The target was the circadian clock protein KaiB from Pseudomonadota.

Target sequence: MTLDDRLPDLVDLRLYVTGATPASARAVVNARRFCETHLSGRYRLEVLDIGEHVEQATADQIVAAPTLVRLAPLPLRRFIGDLSDDERLRRSLDPLHGLHAAGAHE

Starting minibinder sequence: SEEVKKVENEFARSKKRYFPYILKKAKSEEALEKARKRYLKRVEVYKKVSPELLEKIKKSINKEFDKMIKIVKKRNQ

This is the structural model for those sequences.
């Protein structure tokens, strides 16, 4: 299958965590795995601790941790939770979701 | 309103980070037109915030894609 008519989208992501906890560590691992598996070559991921970035978290309307925010492309998307379900993350955060499924090889 | 201002700021940030990347990766006008349609569809959710805001955003998206299409046409000649 050719991909020459599929334009990659940049997916600009920010992961908010709270503290150096096992839950925060799992969220970071899960977010990095998601990015490398599904967004390789077309993402940015910034990991911010809410306690150290209160103004940014407030501006991004973060109400829970962990939360992964898609800053680009619009619309802004938020995914709250432990980020363990790659398919839910793809549906929420990958603007190209579905384009590869129509012509994808396994 | 406060929500409108937040979306305008989000769009301004996204525009600076998104469109230069897309132009760098674009291979054809057809690919850009497909990307335009996807982006316009994605932002339709902003109608619930403000129909006026949605129209401003759509105009800006179309302007950016029109610019990119001109560049890609020239690149491919």

All structures and outcomes reflect a computational prediction of the interface, not a laboratory measurement.

## Design 1: p.Tyr21Met

Binder Tyr21, in helix 1, lay against target Leu10 and hydrogen-bonded to the backbone of target Gly41. Predicted binding after p.Tyr21Met was far better than that of the starting design.

Met21 touched target Leu10, Asp12 and Arg44, while binder Tyr18 moved its hydrogen bond from target Asp9 to the Leu10 backbone. A flexible chain may have fitted here more easily than a rigid ring. This design became the incumbent.

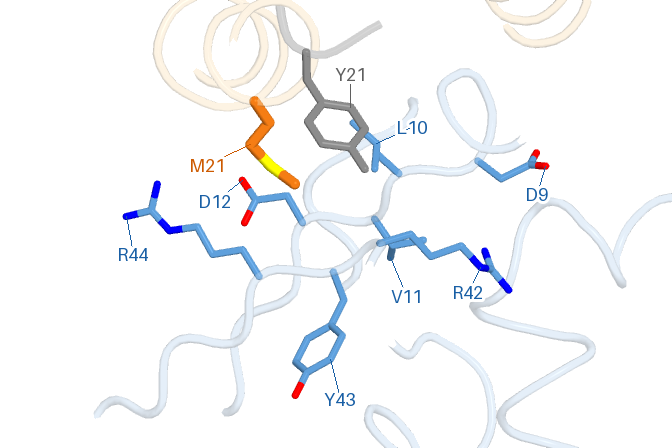
The p.Tyr21Met site, with the old side chain in gray, the new one in orange and target residues, including Leu10, Asp12 and Arg44, in blue. Throughout, dashed lines are the polar contacts of just the one model drawn; the text follows the consensus of the predictions, so the two can differ.

## Design 2: p.Ala31Gln/p.Arg42Pro

In helix 2, binder Ala31 touched target Asp4; binder Arg42 formed a salt bridge with target Asp9, hydrogen-bonded to the Pro8 backbone and contacted Pro73 and Pro95. Built from the incumbent, the variant was predicted to be much the weaker binder.

Gln31 reached target Asp5 and Leu7, but Pro42 only grazed target Leu74 and Pro75. Proline probably lacked reach and distorted the helix, although the edits were not separated. Neither was kept.

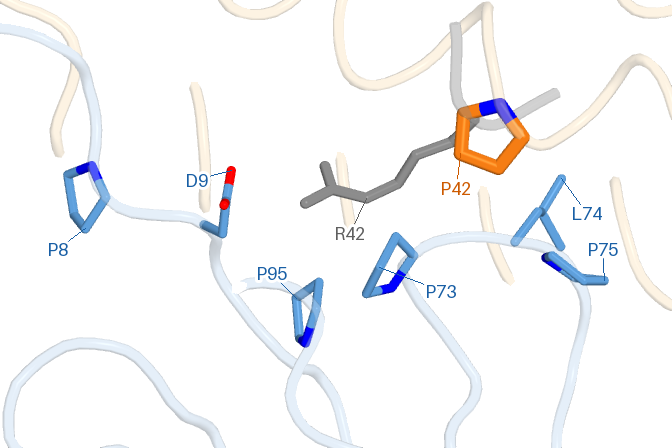
The p.Arg42Pro site with target Asp9, Pro73, Leu74, Pro75 and Pro95.

## Design 3: p.Arg13Ser

Binder Arg13, in helix 1, formed a salt bridge with target Asp60 near the like-charged target Arg14. Judged against the incumbent, p.Arg13Ser conferred diminished predicted binding.

Ser13 made no lasting target contact. The salt bridge apparently outweighed any repulsion from target Arg14.

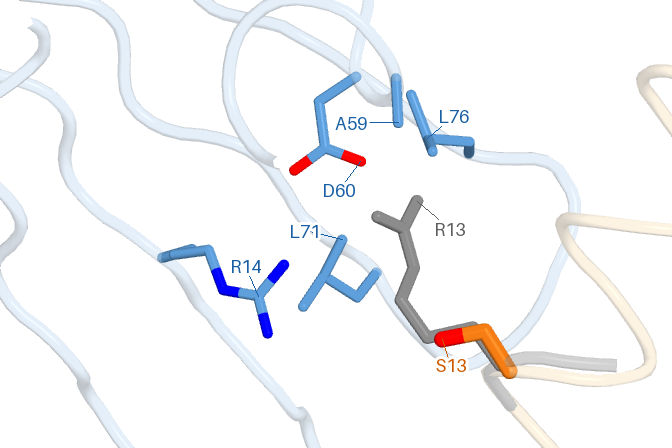
The p.Arg13Ser site with target Arg14 and Asp60.

## Design 4: p.Arg17Trp/p.Lys41Glu

Binder Arg17, in helix 1, paired with target Asp12 and Glu46 and touched Leu71, but lay close to target Arg14 and Arg44. Binder Lys41, in helix 2, had no persistent target contact. The predicted change in binding was an increase.

Trp17 spread across target Leu10, Val11, Asp12, Tyr43 and Arg44, whereas Glu41 remained unengaged. Binder Val43 and Ile57 also gained contact with target Leu74. The broad, neutral ring plausibly buried more surface and relieved charge repulsion, though a contribution from Glu41 could not be excluded. Both edits entered the incumbent.

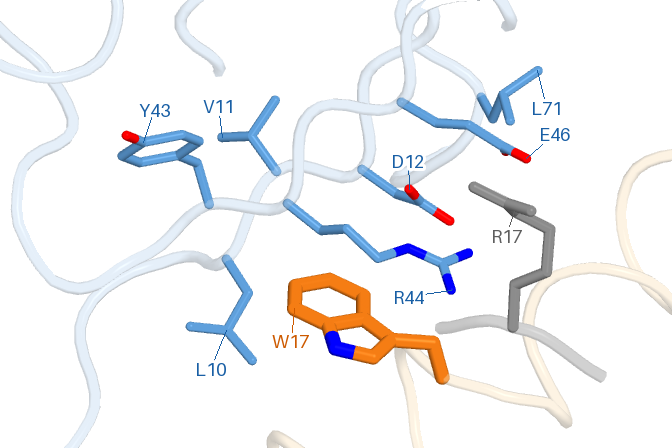
The p.Arg17Trp site with target Leu10, Val11, Asp12, Tyr43 and Arg44.

## Design 5: p.Arg13His

In the new incumbent, binder Arg13 still paired with target Asp60. The modelled effect of p.Arg13His was to reduce binding.

His13 hydrogen-bonded to target Asp12 and touched Leu71, but lost the salt bridge. As with serine, this suggested that reaching target Asp60 required a long, positively charged side chain.

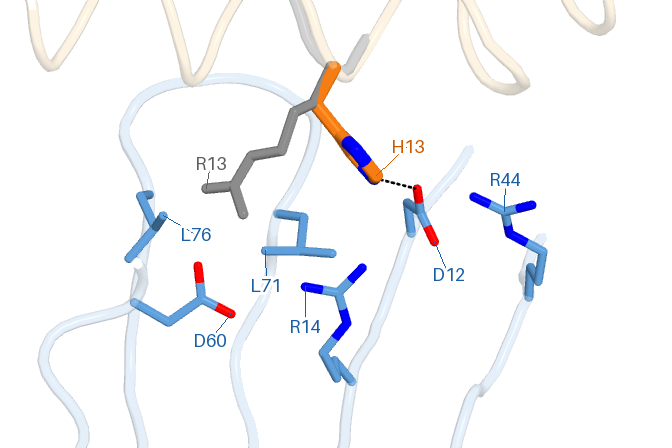
The p.Arg13His site with target Asp12, Asp60 and Leu71.

## Design 6: p.Tyr39Phe/p.Arg42Leu

Binder Tyr39, in helix 2, rested on target Pro73 and Leu74 and hydrogen-bonded to the Leu74 backbone. Binder Arg42 paired with target Asp9 and contacted Pro73, Pro75 and Pro95. Predicted binding after these edits was far worse than that of the incumbent.

The variant could not be placed reliably on the target. Losing the tyrosine hydroxyl and the arginine charge may have removed polar anchors for helix 2, but this design alone could not apportion the loss.

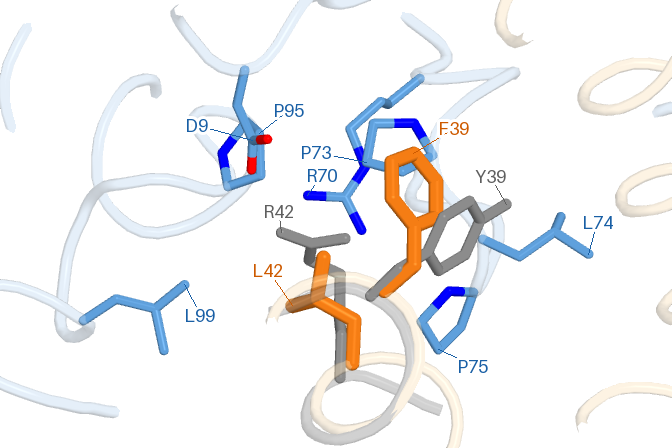
The p.Tyr39Phe/p.Arg42Leu variant laid onto the incumbent's pose, with target Asp9, Pro73, Leu74 and Pro95.

## Design 7: p.Met21Glu

Binder Met21 now touched only target Leu10. The p.Met21Glu variant was predicted to bind neither more strongly nor more weakly than the incumbent.

Glu21 kept that contact, presumably through its methylene groups. A flexible, unbranched shape thus seemed more important here than charge. Met21 was retained.

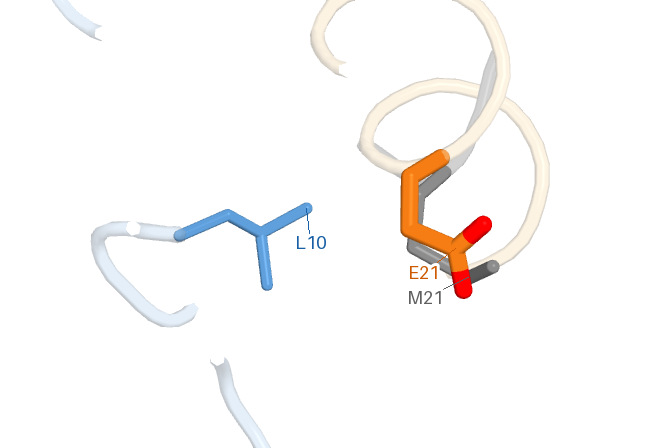
The p.Met21Glu site with target Leu10.

## Design 8: p.Phe11Met

Binder Phe11, in helix 1, sat against target Leu74. Relative to the incumbent, p.Phe11Met conferred greatly diminished predicted binding.

Met11 still touched target Leu74, although binder Ile57 no longer did. These small contact changes did not explain so large a loss. The aromatic ring may have supported the binder's own packing around that leucine.

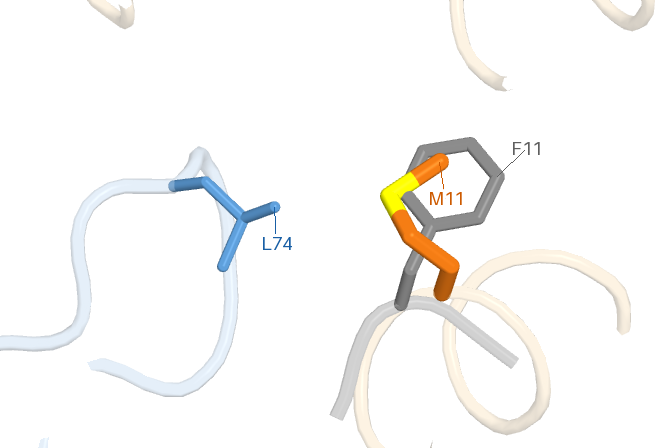
The p.Phe11Met site with target Leu74.

## Design 9: p.Trp17Gln

Binder Trp17 covered target Leu10, Val11, Asp12, Tyr43 and Arg44. For p.Trp17Gln, the computed change in binding was a decrease from the incumbent.

Gln17 merely brushed target Asp12, Arg14, Arg44 and Leu71, and binder Val43 and Ile57 lost contact with target Leu74. Since glutamine is also neutral, tryptophan's advantage over it probably lay in the large ring surface.

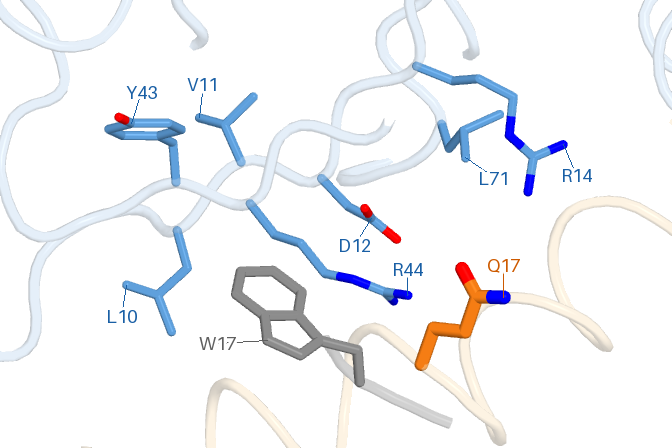
The p.Trp17Gln site with target Leu10, Asp12, Tyr43 and Arg44.

## Design 10: p.Tyr18Leu/p.Tyr46Trp

Binder Tyr18, in helix 1, contacted target Leu10, Ala72 and Pro73; binder Tyr46, in helix 2, contacted target Pro75. The edits were predicted to reduce binding sharply from the incumbent's level.

No dependable bound arrangement emerged. Leucine may have been too small to span the two target segments, or tryptophan too bulky beside target Pro75; neither edit was tested alone.

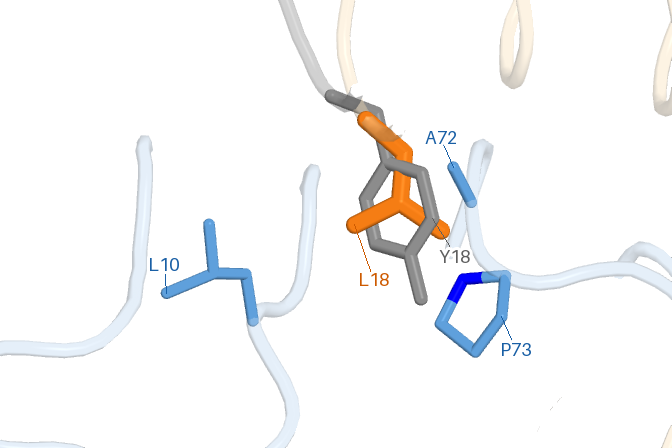
The p.Tyr18Leu site laid onto the incumbent's pose, with target Leu10, Ala72 and Pro73.

## Design 11: p.Ile22Ser

Binder Ile22, in helix 1, leaned on target Leu10. Modelled binding after p.Ile22Ser was far worse than that of the incumbent.

The binder's position became uncertain. Small, polar serine probably left a gap in the nonpolar cluster around target Leu10.

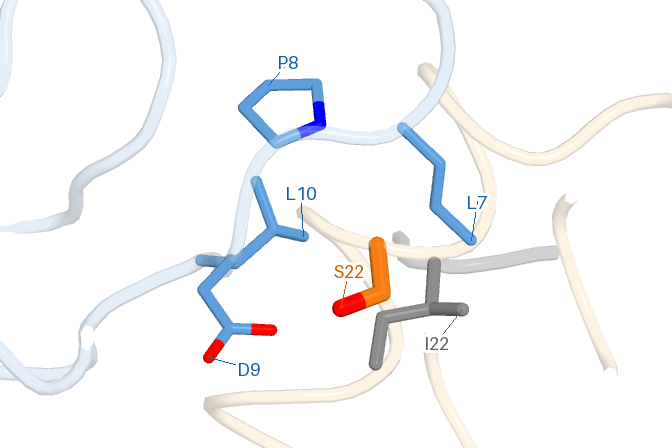
The p.Ile22Ser variant laid onto the incumbent's pose, with target Leu7, Pro8, Asp9 and Leu10.

## Design 12: p.Ile22Ser/p.Tyr39Phe

Binder Ile22 touched target Leu10, and binder Tyr39 engaged target Pro73 and Leu74. Derived from the incumbent, this variant was predicted to be by far the weaker binder.

Ser22 scarcely reached target Leu10. Phe39 stayed against target Leu74 but lost the backbone hydrogen bond and the Pro73 contact. Because p.Ile22Ser alone had caused a large loss, the cost of p.Tyr39Phe remained unresolved.

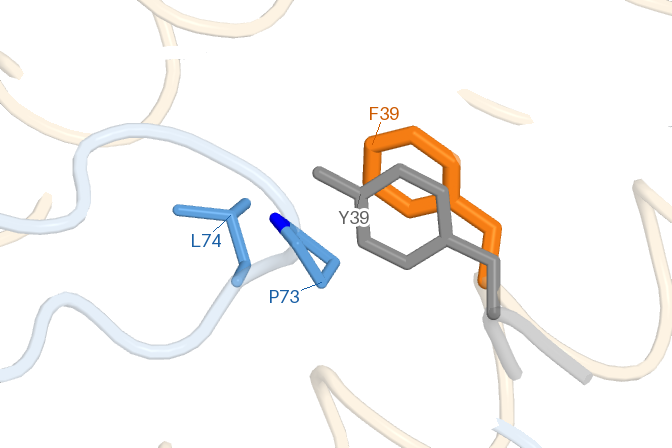
The p.Tyr39Phe site with target Pro73 and Leu74.

## Design 13: p.Lys6Gln/p.Arg42Leu

Binder Lys6, in helix 1, skimmed target Gln61. Binder Arg42 paired with target Asp9 and lay along Pro73, Pro75 and Pro95, near the like-charged target Arg70. Judged against the incumbent, the edits conferred no appreciable change in predicted binding.

Gln6 brushed target Ala59 and Gln61, while Leu42 contacted target Pro73, Pro95 and Leu99. Nonpolar contact and reduced repulsion may have offset the lost salt bridge. This tolerance implicated p.Tyr39Phe, alone or in combination, in the loss in design 6. Neither edit was carried forward.

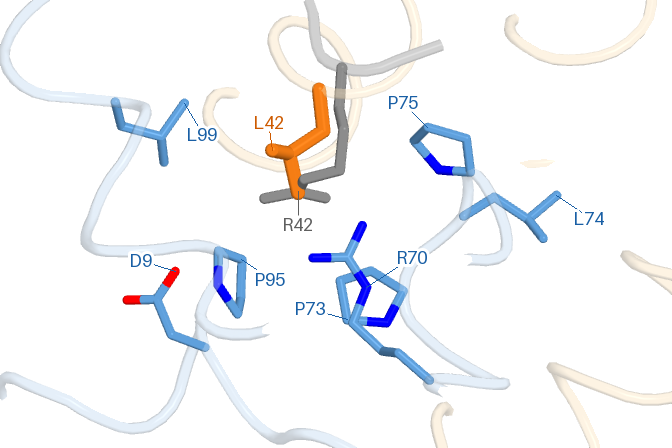
The p.Arg42Leu site with target Asp9, Arg70, Pro73, Pro95 and Leu99.

## Design 14: p.Lys6Gln

Binder Lys6, in marginal contact with target Gln61, was next edited alone. The predicted change in binding from the incumbent was essentially none.

Gln6 hydrogen-bonded to the backbone of target Ala59. At the interface rim, such a bond probably offered little advantage over bonding to water. Lys6 was retained.

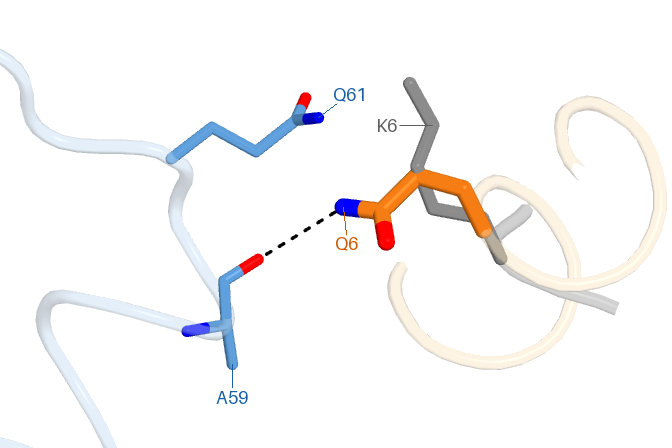
The p.Lys6Gln site with target Ala59 and Gln61.

## Design 15: p.Ile22Ser/p.Val43Leu

Binder Ile22 contacted target Leu10, and binder Val43, in helix 2, contacted target Leu74. The computed effect of the edits was to reduce binding far below the incumbent's.

No reliable complex was obtained. The serine probably sufficed to explain the loss; the larger Leu43 provided no rescue, and its own effect was unknown.

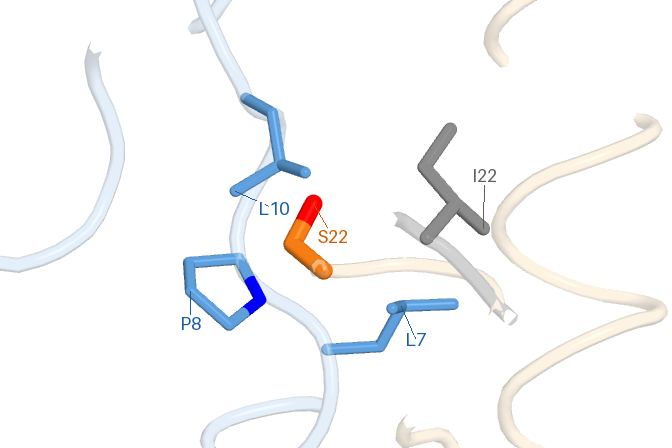
The p.Ile22Ser site laid onto the incumbent's pose, with target Leu7, Pro8 and Leu10.

## Design 16: p.Lys25Trp

Binder Lys25, in helix 1, lay along target Leu10 and hydrogen-bonded to the backbone of target Gly41. Expected binding after p.Lys25Trp was far worse than that of the incumbent.

The variant had no well-defined placement. Lysine offered a slender nonpolar stem with a hydrogen-bonding tip, a geometry that the bulky indole probably could not reproduce.

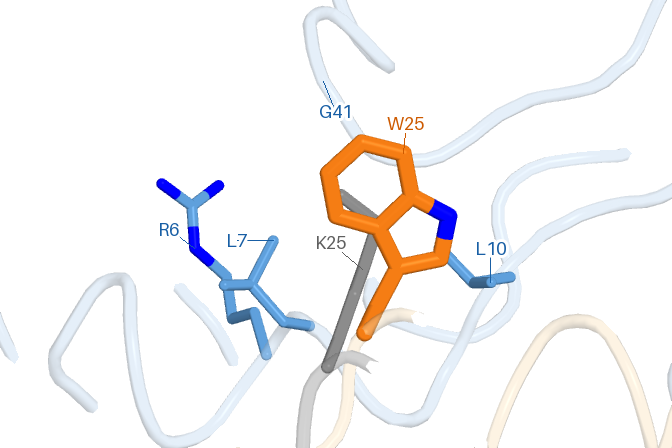
The p.Lys25Trp variant laid onto the incumbent's pose, with target Arg6, Leu7, Leu10 and Gly41.

## Design 17: p.Arg42Val

Binder Arg42 linked target Asp9 with Pro73, Pro75 and Pro95. Built from the incumbent, the p.Arg42Val variant was predicted to be a much weaker binder.

Its contacts could not be assigned with confidence. Since leucine had been tolerated, charge loss alone was an unlikely cause. Short, β-branched valine may have missed the target prolines and suited the helix less well.

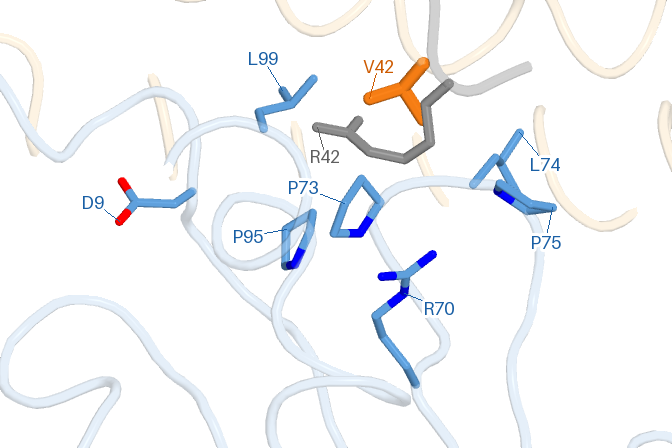
The p.Arg42Val variant laid onto the incumbent's pose, with target Asp9, Pro73, Pro75 and Pro95.

## Final design and target preferences

The best design was design 4, which carried p.Arg17Trp/p.Tyr21Met/p.Lys41Glu and was predicted to bind far better than the starting design.

Final sequence: SEEVKKVENEFARSKKWYFPMILKKAKSEEALEKARKRYLERVEVYKKVSPELLEKIKKSINKEFDKMIKIVKKRNQ

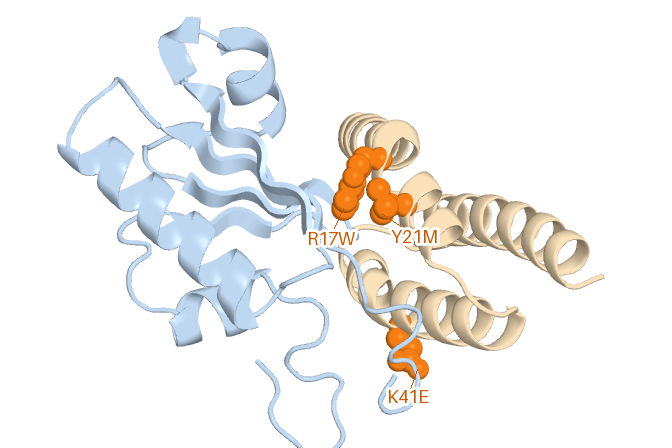
The final complex, with the target in pale blue, the binder in pale orange and the side chains that differ from the start as orange spheres.

The predictions favored a binder that covered two largely nonpolar target patches, around Leu10 and along Pro73 to Pro75. At the first, they favored a broad aromatic ring at binder position 17, a flexible methionine or glutamate at 21, hydrophobic isoleucine at 22 and slender lysine at 25. At the second, they favored phenylalanine at binder position 11 and a helix-compatible side chain with sufficient reach, arginine or leucine, at 42. Binder Arg13 added a preferred salt bridge to target Asp60, while binder position 6 accepted either lysine or glutamine. Binder Tyr18, Tyr39 and Tyr46 appeared worth keeping, although each was edited only in combination.

Within the binder, the predictions argued against shortening Arg13, replacing Trp17 or Ile22 with smaller polar residues, removing the ring at 11, placing bulky rings at 21 or 25, and using valine or, probably, proline at 42.